The target is a DUF4031 domain-containing protein from Pseudomonadota.

Target sequence: MSVYVDSANIPFRNTLMCHMVADSEEELHAMATSLGMERRWHQKPGTHHSHYDIPIAKKAAALRLGAIEVSRRQLALFLRQRRKALSLDAS

Starting nanobody, numbered sequentially along the chain: QVQLQESGGGLVQAGGSLRLSCAASGRTEDIGKVGWFRQAPGKEREFVAAVVISIGLTYNADSVKGRFTISRDNAKNTVSLQMNSLKPEDTAVYYCAARLATSRGPGYYDYWGQGTQVTVSS

Folding the sequences together gives this model.
Amino acid sequence: MSVYVDSANIPFRNTLMCHMVADSEEELHAMATSLGMERRWHQKPGTHHSHYDIPIAKKAAALRLGAIEVSRRQLALFLRQRRKALSLDAS
Amino acid sequence: QVQLQESGGGLVQAGGSLRLSCAASGRTEDIGKVGWFRQAPGKEREFVAAVVISIGLTYNADSVKGRFTISRDNAKNTVSLQMNSLKPEDTAVYYCAARLATSRGPGYYDYWGQGTQVTVSS
Repeated sequence: MSVYVDSANIPFRNTLMCHMVADSEEELHAMATSLGMERRWHQKPGTHHSHYDIPIAKKAAALRLGAIEVSRRQLALFLRQRRKALSLDAS
Repeated sequence: QVQLQESGGGLVQAGGSLRLSCAASGRTEDIGKVGWFRQAPGKEREFVAAVVISIGLTYNADSVKGRFTISRDNAKNTVSLQMNSLKPEDTAVYYCAARLATSRGPGYYDYWGQGTQVTVSS
């Protein structure tokens, strides 16, 4: 599976949010659509930090669909490598 | 430019074990994920296991869960697949593949090894 959700619990209105990233934007959007997220909620498109913020209530559904839970540190390291790799490709 | 070379395939009796290795060379710092796939004659290629290189996260296909373990050694640029409790159904050509951290396609792996044969006799 190619979609990851972190263990964040970020307050937003009356809910808690976590981050969802994927190996590619196409895979990210496919999972987001399956979770009932709207495309306009996509954050930072085209960058190493392309992601969705999802309610933690949707995390169980994401895991059932094959997403993998990671720690906040693991997600940060994953995104750091992507940023570095994009920088090398641009040169 | 990444080159991948598998080793460790062979013939083994059912219930036995084998350890496959995948050696990576070239621009290995661009690799985000390494996966193992297999293809038996007359069947479609199927996913076996993967490791996310930056964080060491691993996951397996349901068909091999509890029997196969993928591991990495970043210092040696190698990824291994330990295969235990082998069954005749595991007979296939096994390929390692590398997905770049910048890959844009769904499920797309950018570089592939030549494959190594695993044959499990009953």

Every structure and outcome here comes from a prediction model, and none has been measured experimentally.

## Candidate 1

We begin with Lys33 to Arg in the binder's CDR1. The lysine forms a salt bridge with target Asp23 and hydrogen bonds to target Tyr4 and the Met1 backbone. Predicted binding is greatly reduced, so the starting design remains the parent sequence, our best so far. Arginine keeps the Asp23 and Tyr4 contacts but loses Met1. Lysine's compact tip probably fits better among the three partners.

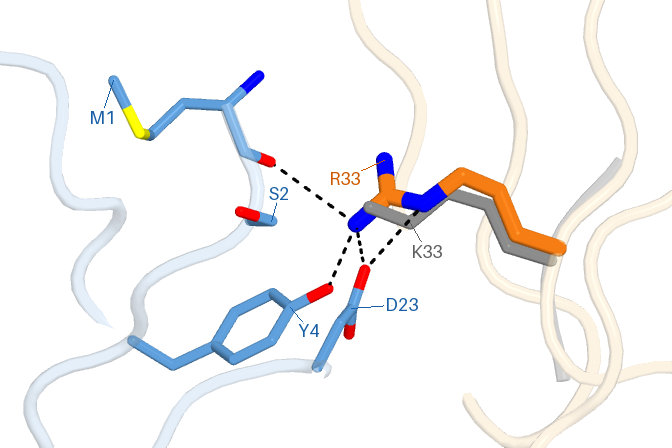
Lys33 to Arg near target Met1, Tyr4 and Asp23, with the old side chain gray, the new one orange and target residues blue. Each close-up shows one of several predicted models, with close polar atoms joined by dashes; the text counts only contacts that most of the models share.

## Candidate 2

Next come Ile31 to Ser in CDR1 and Arg99 to Tyr in CDR3. The isoleucine's backbone hydrogen bonds to target Gln81, while the arginine forms salt bridges with target Asp23 and Glu27. By the model, this candidate is far less likely to bind. It cannot be placed reliably on the target. Losing the salt bridges may matter, but we cannot separate the two substitutions here.

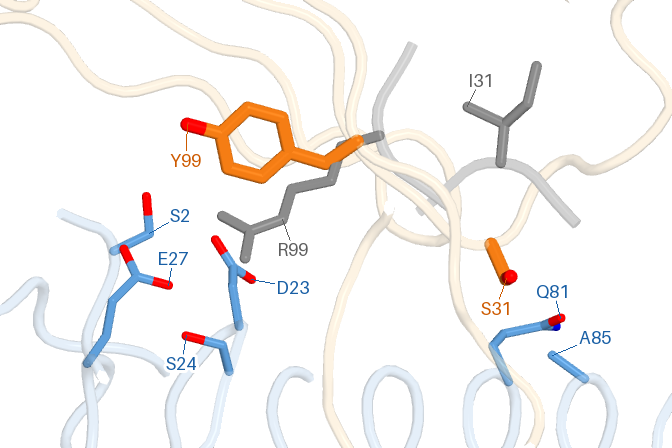
Ile31 to Ser and Arg99 to Tyr, with target Asp23, Glu27 and Gln81.

## Candidate 3

Now we pair Leu57 to Arg with Arg99 to Ile. The CDR2 leucine rests against target Tyr4 and Ile68, and the original arginine bridges the two target acids. Predicted binding is sharply reduced, and the binder's placement is again uncertain. Adding charge at a hydrophobic contact and removing it beside an acidic patch could each be costly.

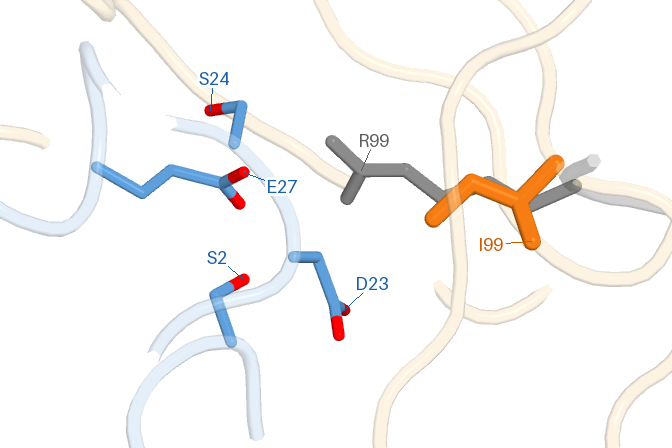
Arg99 to Ile, near target Asp23 and Glu27.

## Candidate 4

Take Asp30 to Arg in CDR1, where the aspartate sits close to the like charge of target Asp89. Predicted binding is improved, and this becomes the parent sequence. The arginine forms a salt bridge with Asp89, lies against target Leu88 and hydrogen bonds to its backbone. Turning repulsion into attraction is the likely reason.

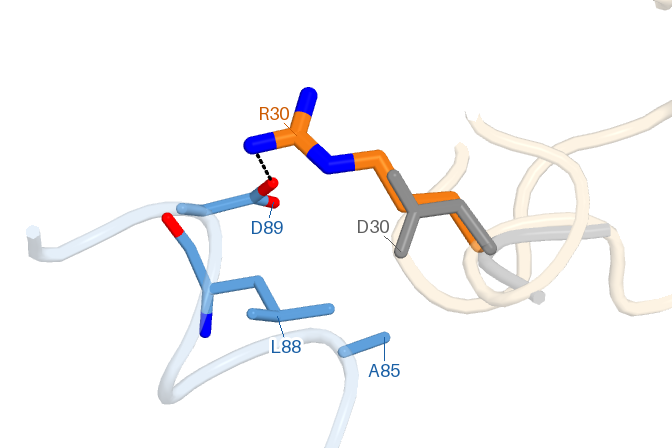
Asp30 to Arg, with target Leu88 and Asp89.

## Candidate 5

In CDR2 we have Ile55 to Tyr. The isoleucine nestles against Gln74 and Leu77 on a target helix. The model makes this candidate much less likely to bind and finds no dependable arrangement for the complex. Tyrosine's ring may be the wrong shape for that surface.

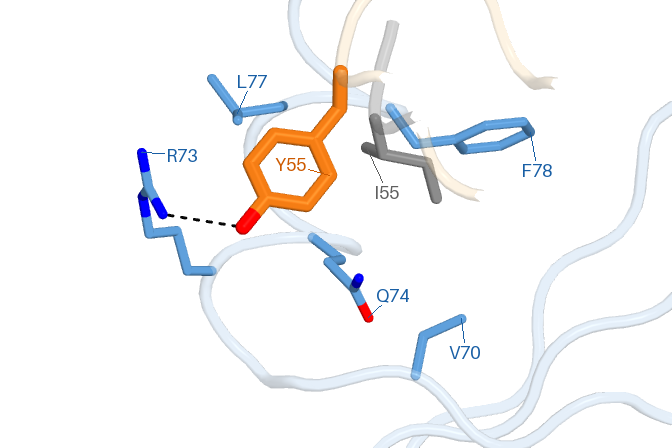
Ile55 to Tyr, with target Gln74, Leu77 and Phe78.

## Candidate 6

This candidate combines Arg99 to Asn with Thr102 to Ile, both in CDR3. Arg99 pairs with target Asp23 and Glu27, while Thr102 touches target Ala85 and Leu86 and hydrogen bonds to Asp89. Predicted binding is greatly reduced. The asparagine only grazes Asp23, and the isoleucine meets target Arg82 and Leu86 without bonding to Asp89. Hydrogen bonds shift elsewhere too, with binder Lys33 trading target Met1 and Tyr4 for Ser2. Either substitution could contribute, since both remove polar contacts.

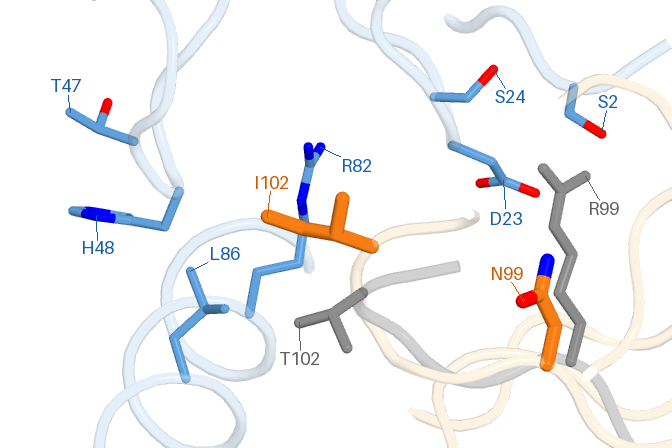
Arg99 to Asn and Thr102 to Ile, with target Asp23, Arg82 and Leu86.

## Candidate 7

Consider Ile55 to Leu together with Gly107 to Arg. The isoleucine contacts target Gln74 and Leu77, and the CDR3 glycine's backbone hydrogen bonds to target Glu27. The result is far less likely to bind, by the model. Leucine keeps only Gln74, while arginine retains the backbone bond without adding a salt bridge. Poorer packing or a less flexible loop could be responsible.

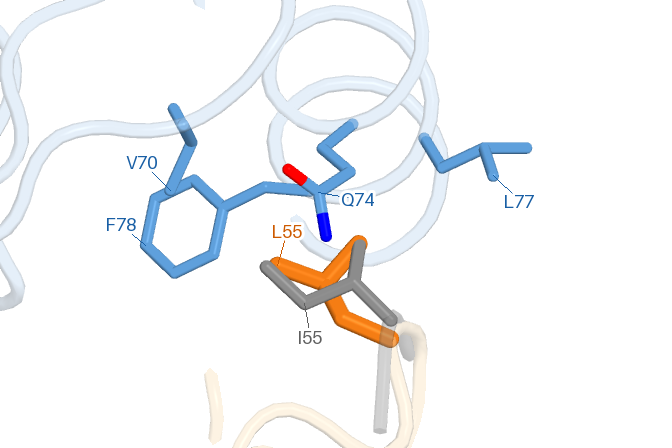
Ile55 to Leu, with target Gln74 and Leu77.

## Candidate 8

Here Arg99 to Tyr appears alone, at the position bridging target Asp23 and Glu27. Predicted binding is reduced. Tyrosine touches Asp23 and hydrogen bonds to its backbone, which apparently cannot replace the salt bridges. Binder Lys33 again swaps partners, and binder Tyr59 loses its hydrogen bond to target Met1. The drop is milder than in candidate 2, hinting that Ile31 to Ser also hurt, although the parent sequences differ.

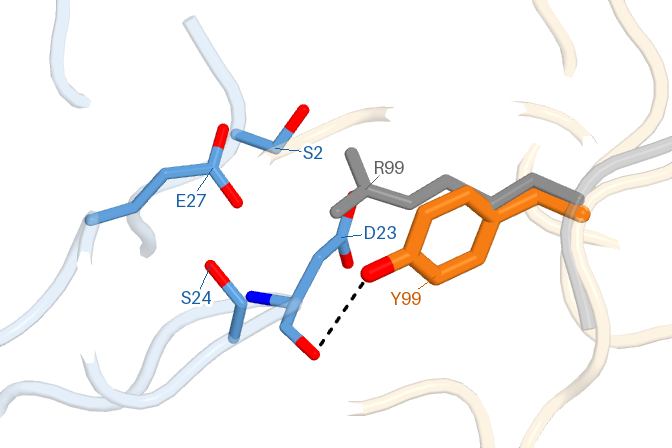
Arg99 to Tyr, with target Asp23 and Glu27.

## Candidate 9

Glu29 to Asp shortens a CDR1 side chain that leans on target Leu88. Predicted binding is essentially unchanged, and we keep the parent sequence. Aspartate preserves both the charge and the contact, so the extra length seems to matter little.

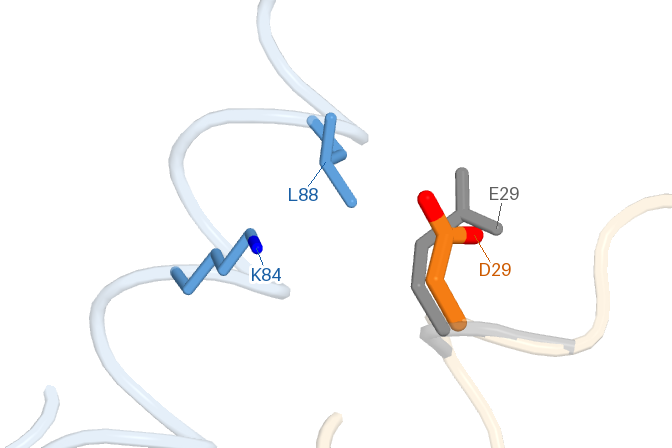
Glu29 to Asp, with target Lys84 and Leu88.

## Candidate 10

With Arg99 to Val, we return to the binder's partner for target Asp23 and Glu27. Predicted binding is strongly reduced. Valine makes no lasting target contact, and the hydrogen bonds from binder Lys33 to target Tyr4 and binder Gly107 to target Glu27 disappear. Every replacement for Arg99 has removed its positive charge, which probably anchors this region.

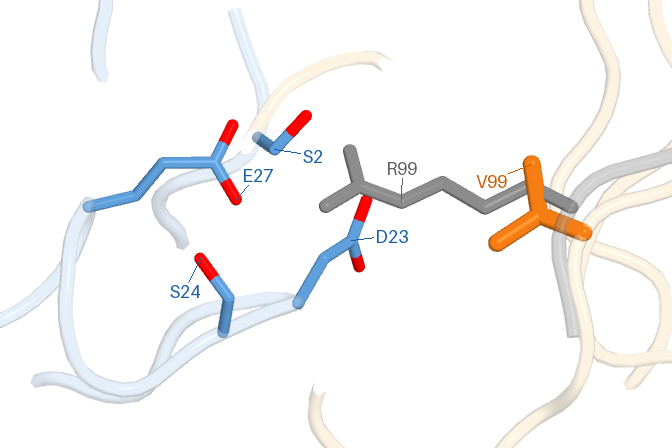
Arg99 to Val, near target Asp23 and Glu27.

## Candidate 11

Ser54 to Asn changes a CDR2 residue lying against target Gln81. The model rates this candidate much less likely to bind. Asparagine still touches Gln81, so the contacts offer no explanation, though space may be tight.

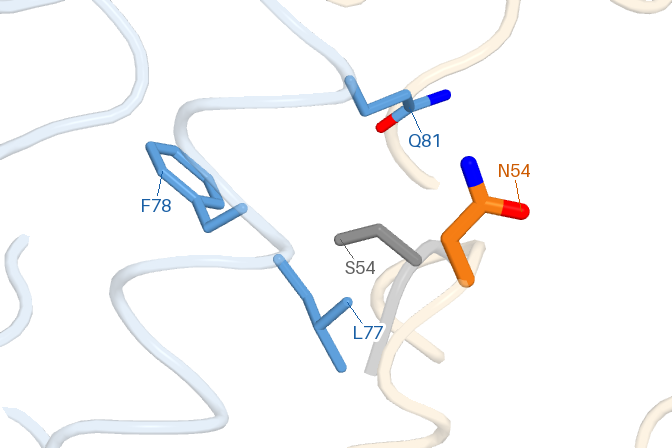
Ser54 to Asn, with target Leu77, Phe78 and Gln81.

## Candidate 12

Now we combine Glu29 to Leu in CDR1 with Ala101 to Met in CDR3. The glutamate touches target Leu88, while the alanine only brushes target Asp23, Gln81, Arg82 and Ala85. Predicted binding is improved, and both substitutions enter the parent sequence. Methionine settles against target Phe78, Gln81, Arg82 and Ala85, and Leu29 takes over the backbone hydrogen bond to Gln81 from binder Ile31. Fuller packing along the helix is a plausible reason, but neither substitution is tested alone.

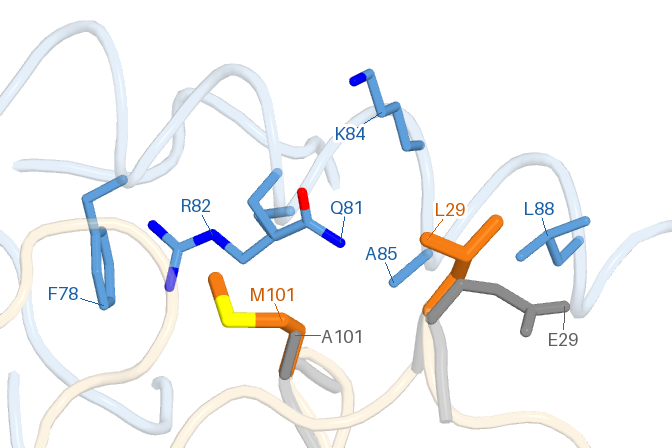
Glu29 to Leu and Ala101 to Met, with target Phe78, Gln81, Arg82, Ala85 and Leu88.

## Candidate 13

Ser54 to Leu revisits the small binder residue beside target Gln81. Predicted binding is greatly reduced. Leucine maintains the contact, but binder Leu29 loses its hydrogen bond to Gln81. A polar and a nonpolar replacement have both fared poorly, and both are larger than serine, which suggests crowding.

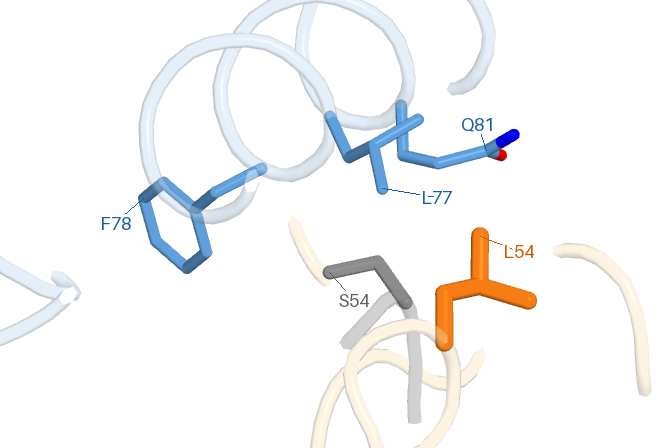
Ser54 to Leu, with target Leu77, Phe78 and Gln81.

## Candidate 14

In CDR3, Gly105 to Arg replaces a residue that scarcely reaches target Ser24 and Glu27. By the model, this candidate is more likely to bind, and it becomes the parent sequence. The arginine has no persistent target contact, although binder Arg30 regains its hydrogen bond to the target Leu88 backbone. The contacts leave the gain largely unexplained; loop shape or longer-range attraction to target acids might contribute.

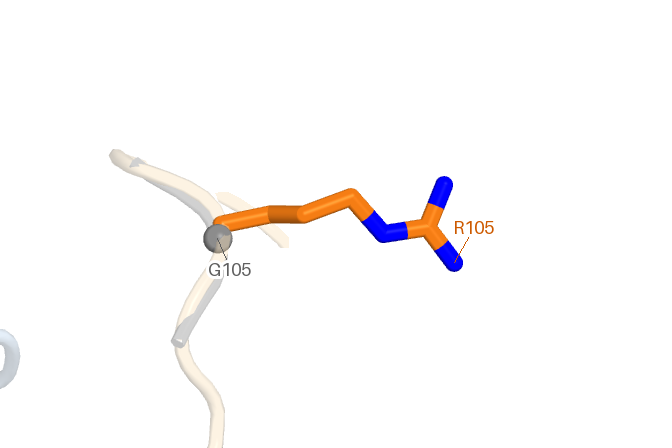
Gly105 to Arg, with no target residue close enough to be drawn.

## Candidate 15

Arg30 to Trp alters the binder residue that engages target Leu88 and forms a salt bridge with Asp89. Predicted binding is reduced. Tryptophan touches Leu88 and hydrogen bonds to Asp89, but the salt bridge and the bond to Leu88's backbone vanish. Binder Met101 also loses target Phe78. As with the original aspartate, the comparison suggests that positive charge suits this position.

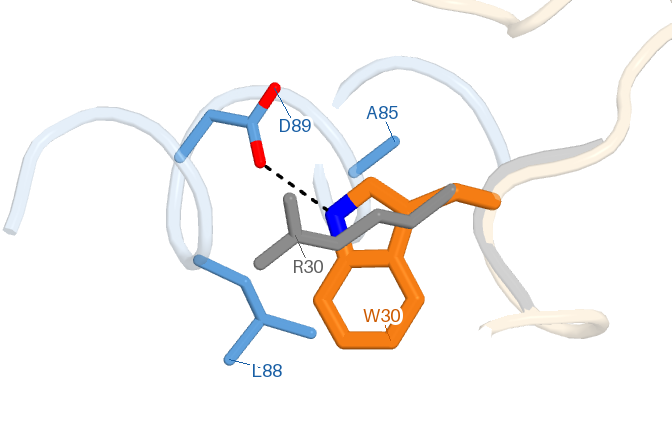
Arg30 to Trp, with target Leu88 and Asp89.

## Candidate 16

Thr102 to Ser removes a methyl group from the binder residue that touches target Ala85 and Leu86 and hydrogen bonds to Asp89. Predicted binding is about the same, and the parent sequence stands. Serine gives up the packing but keeps the hydrogen bond, while binder Leu29 picks up target Leu88. The hydroxyl may matter more than the methyl.

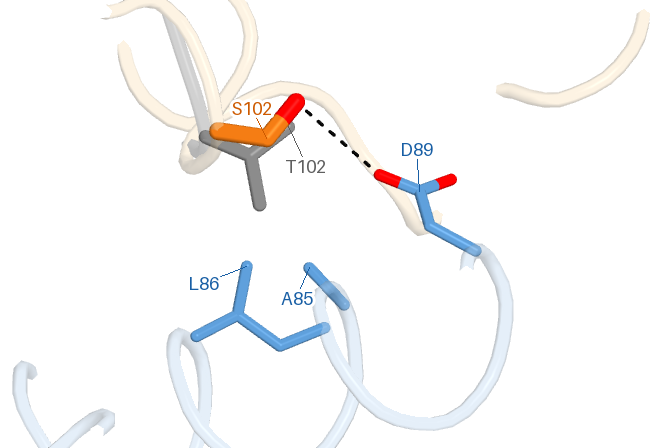
Thr102 to Ser, with target Ala85, Leu86 and Asp89.

## What this target wants

The best design is candidate 14, carrying Glu29 to Leu, Asp30 to Arg, Ala101 to Met and Gly105 to Arg. Its predicted binding is greatly improved over the start, and the model is confident in its interface.

Final sequence: QVQLQESGGGLVQAGGSLRLSCAASGRTLRIGKVGWFRQAPGKEREFVAAVVISIGLTYNADSVKGRFTISRDNAKNTVSLQMNSLKPEDTAVYYCAARLMTSRRPGYYDYWGQGTQVTVSS

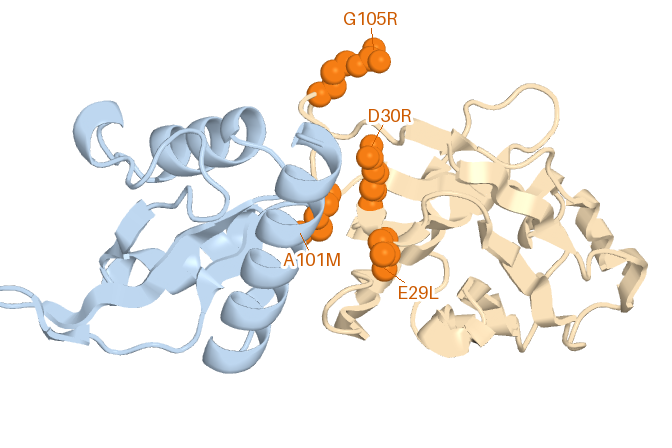
The final complex, with the target pale blue, the binder pale orange and side chains that differ from the start as orange spheres.

The predictions favor positive binder residues facing the target's acids: Lys33 at Asp23, Arg99 between Asp23 and Glu27, and Arg30 at Asp89. They also favor binder Arg105, for unclear reasons.

Along the target helix from Gln74 to Asp89, they favor a binder with a small Ser54, a branched Ile55 and a hydroxyl at position 102. Met101 adds packing there, with its predicted benefit seen only alongside Leu29. Binder Val52, Leu57 and Tyr59 cover the largely hydrophobic surface of target Met1, Tyr4, Ile68 and Phe78, though none is varied alone.

In the binder, the predictions argue against an acid at position 30, a neutral residue at 99, extra bulk at 54 or 55, and even the seemingly mild exchange of Lys33 for arginine.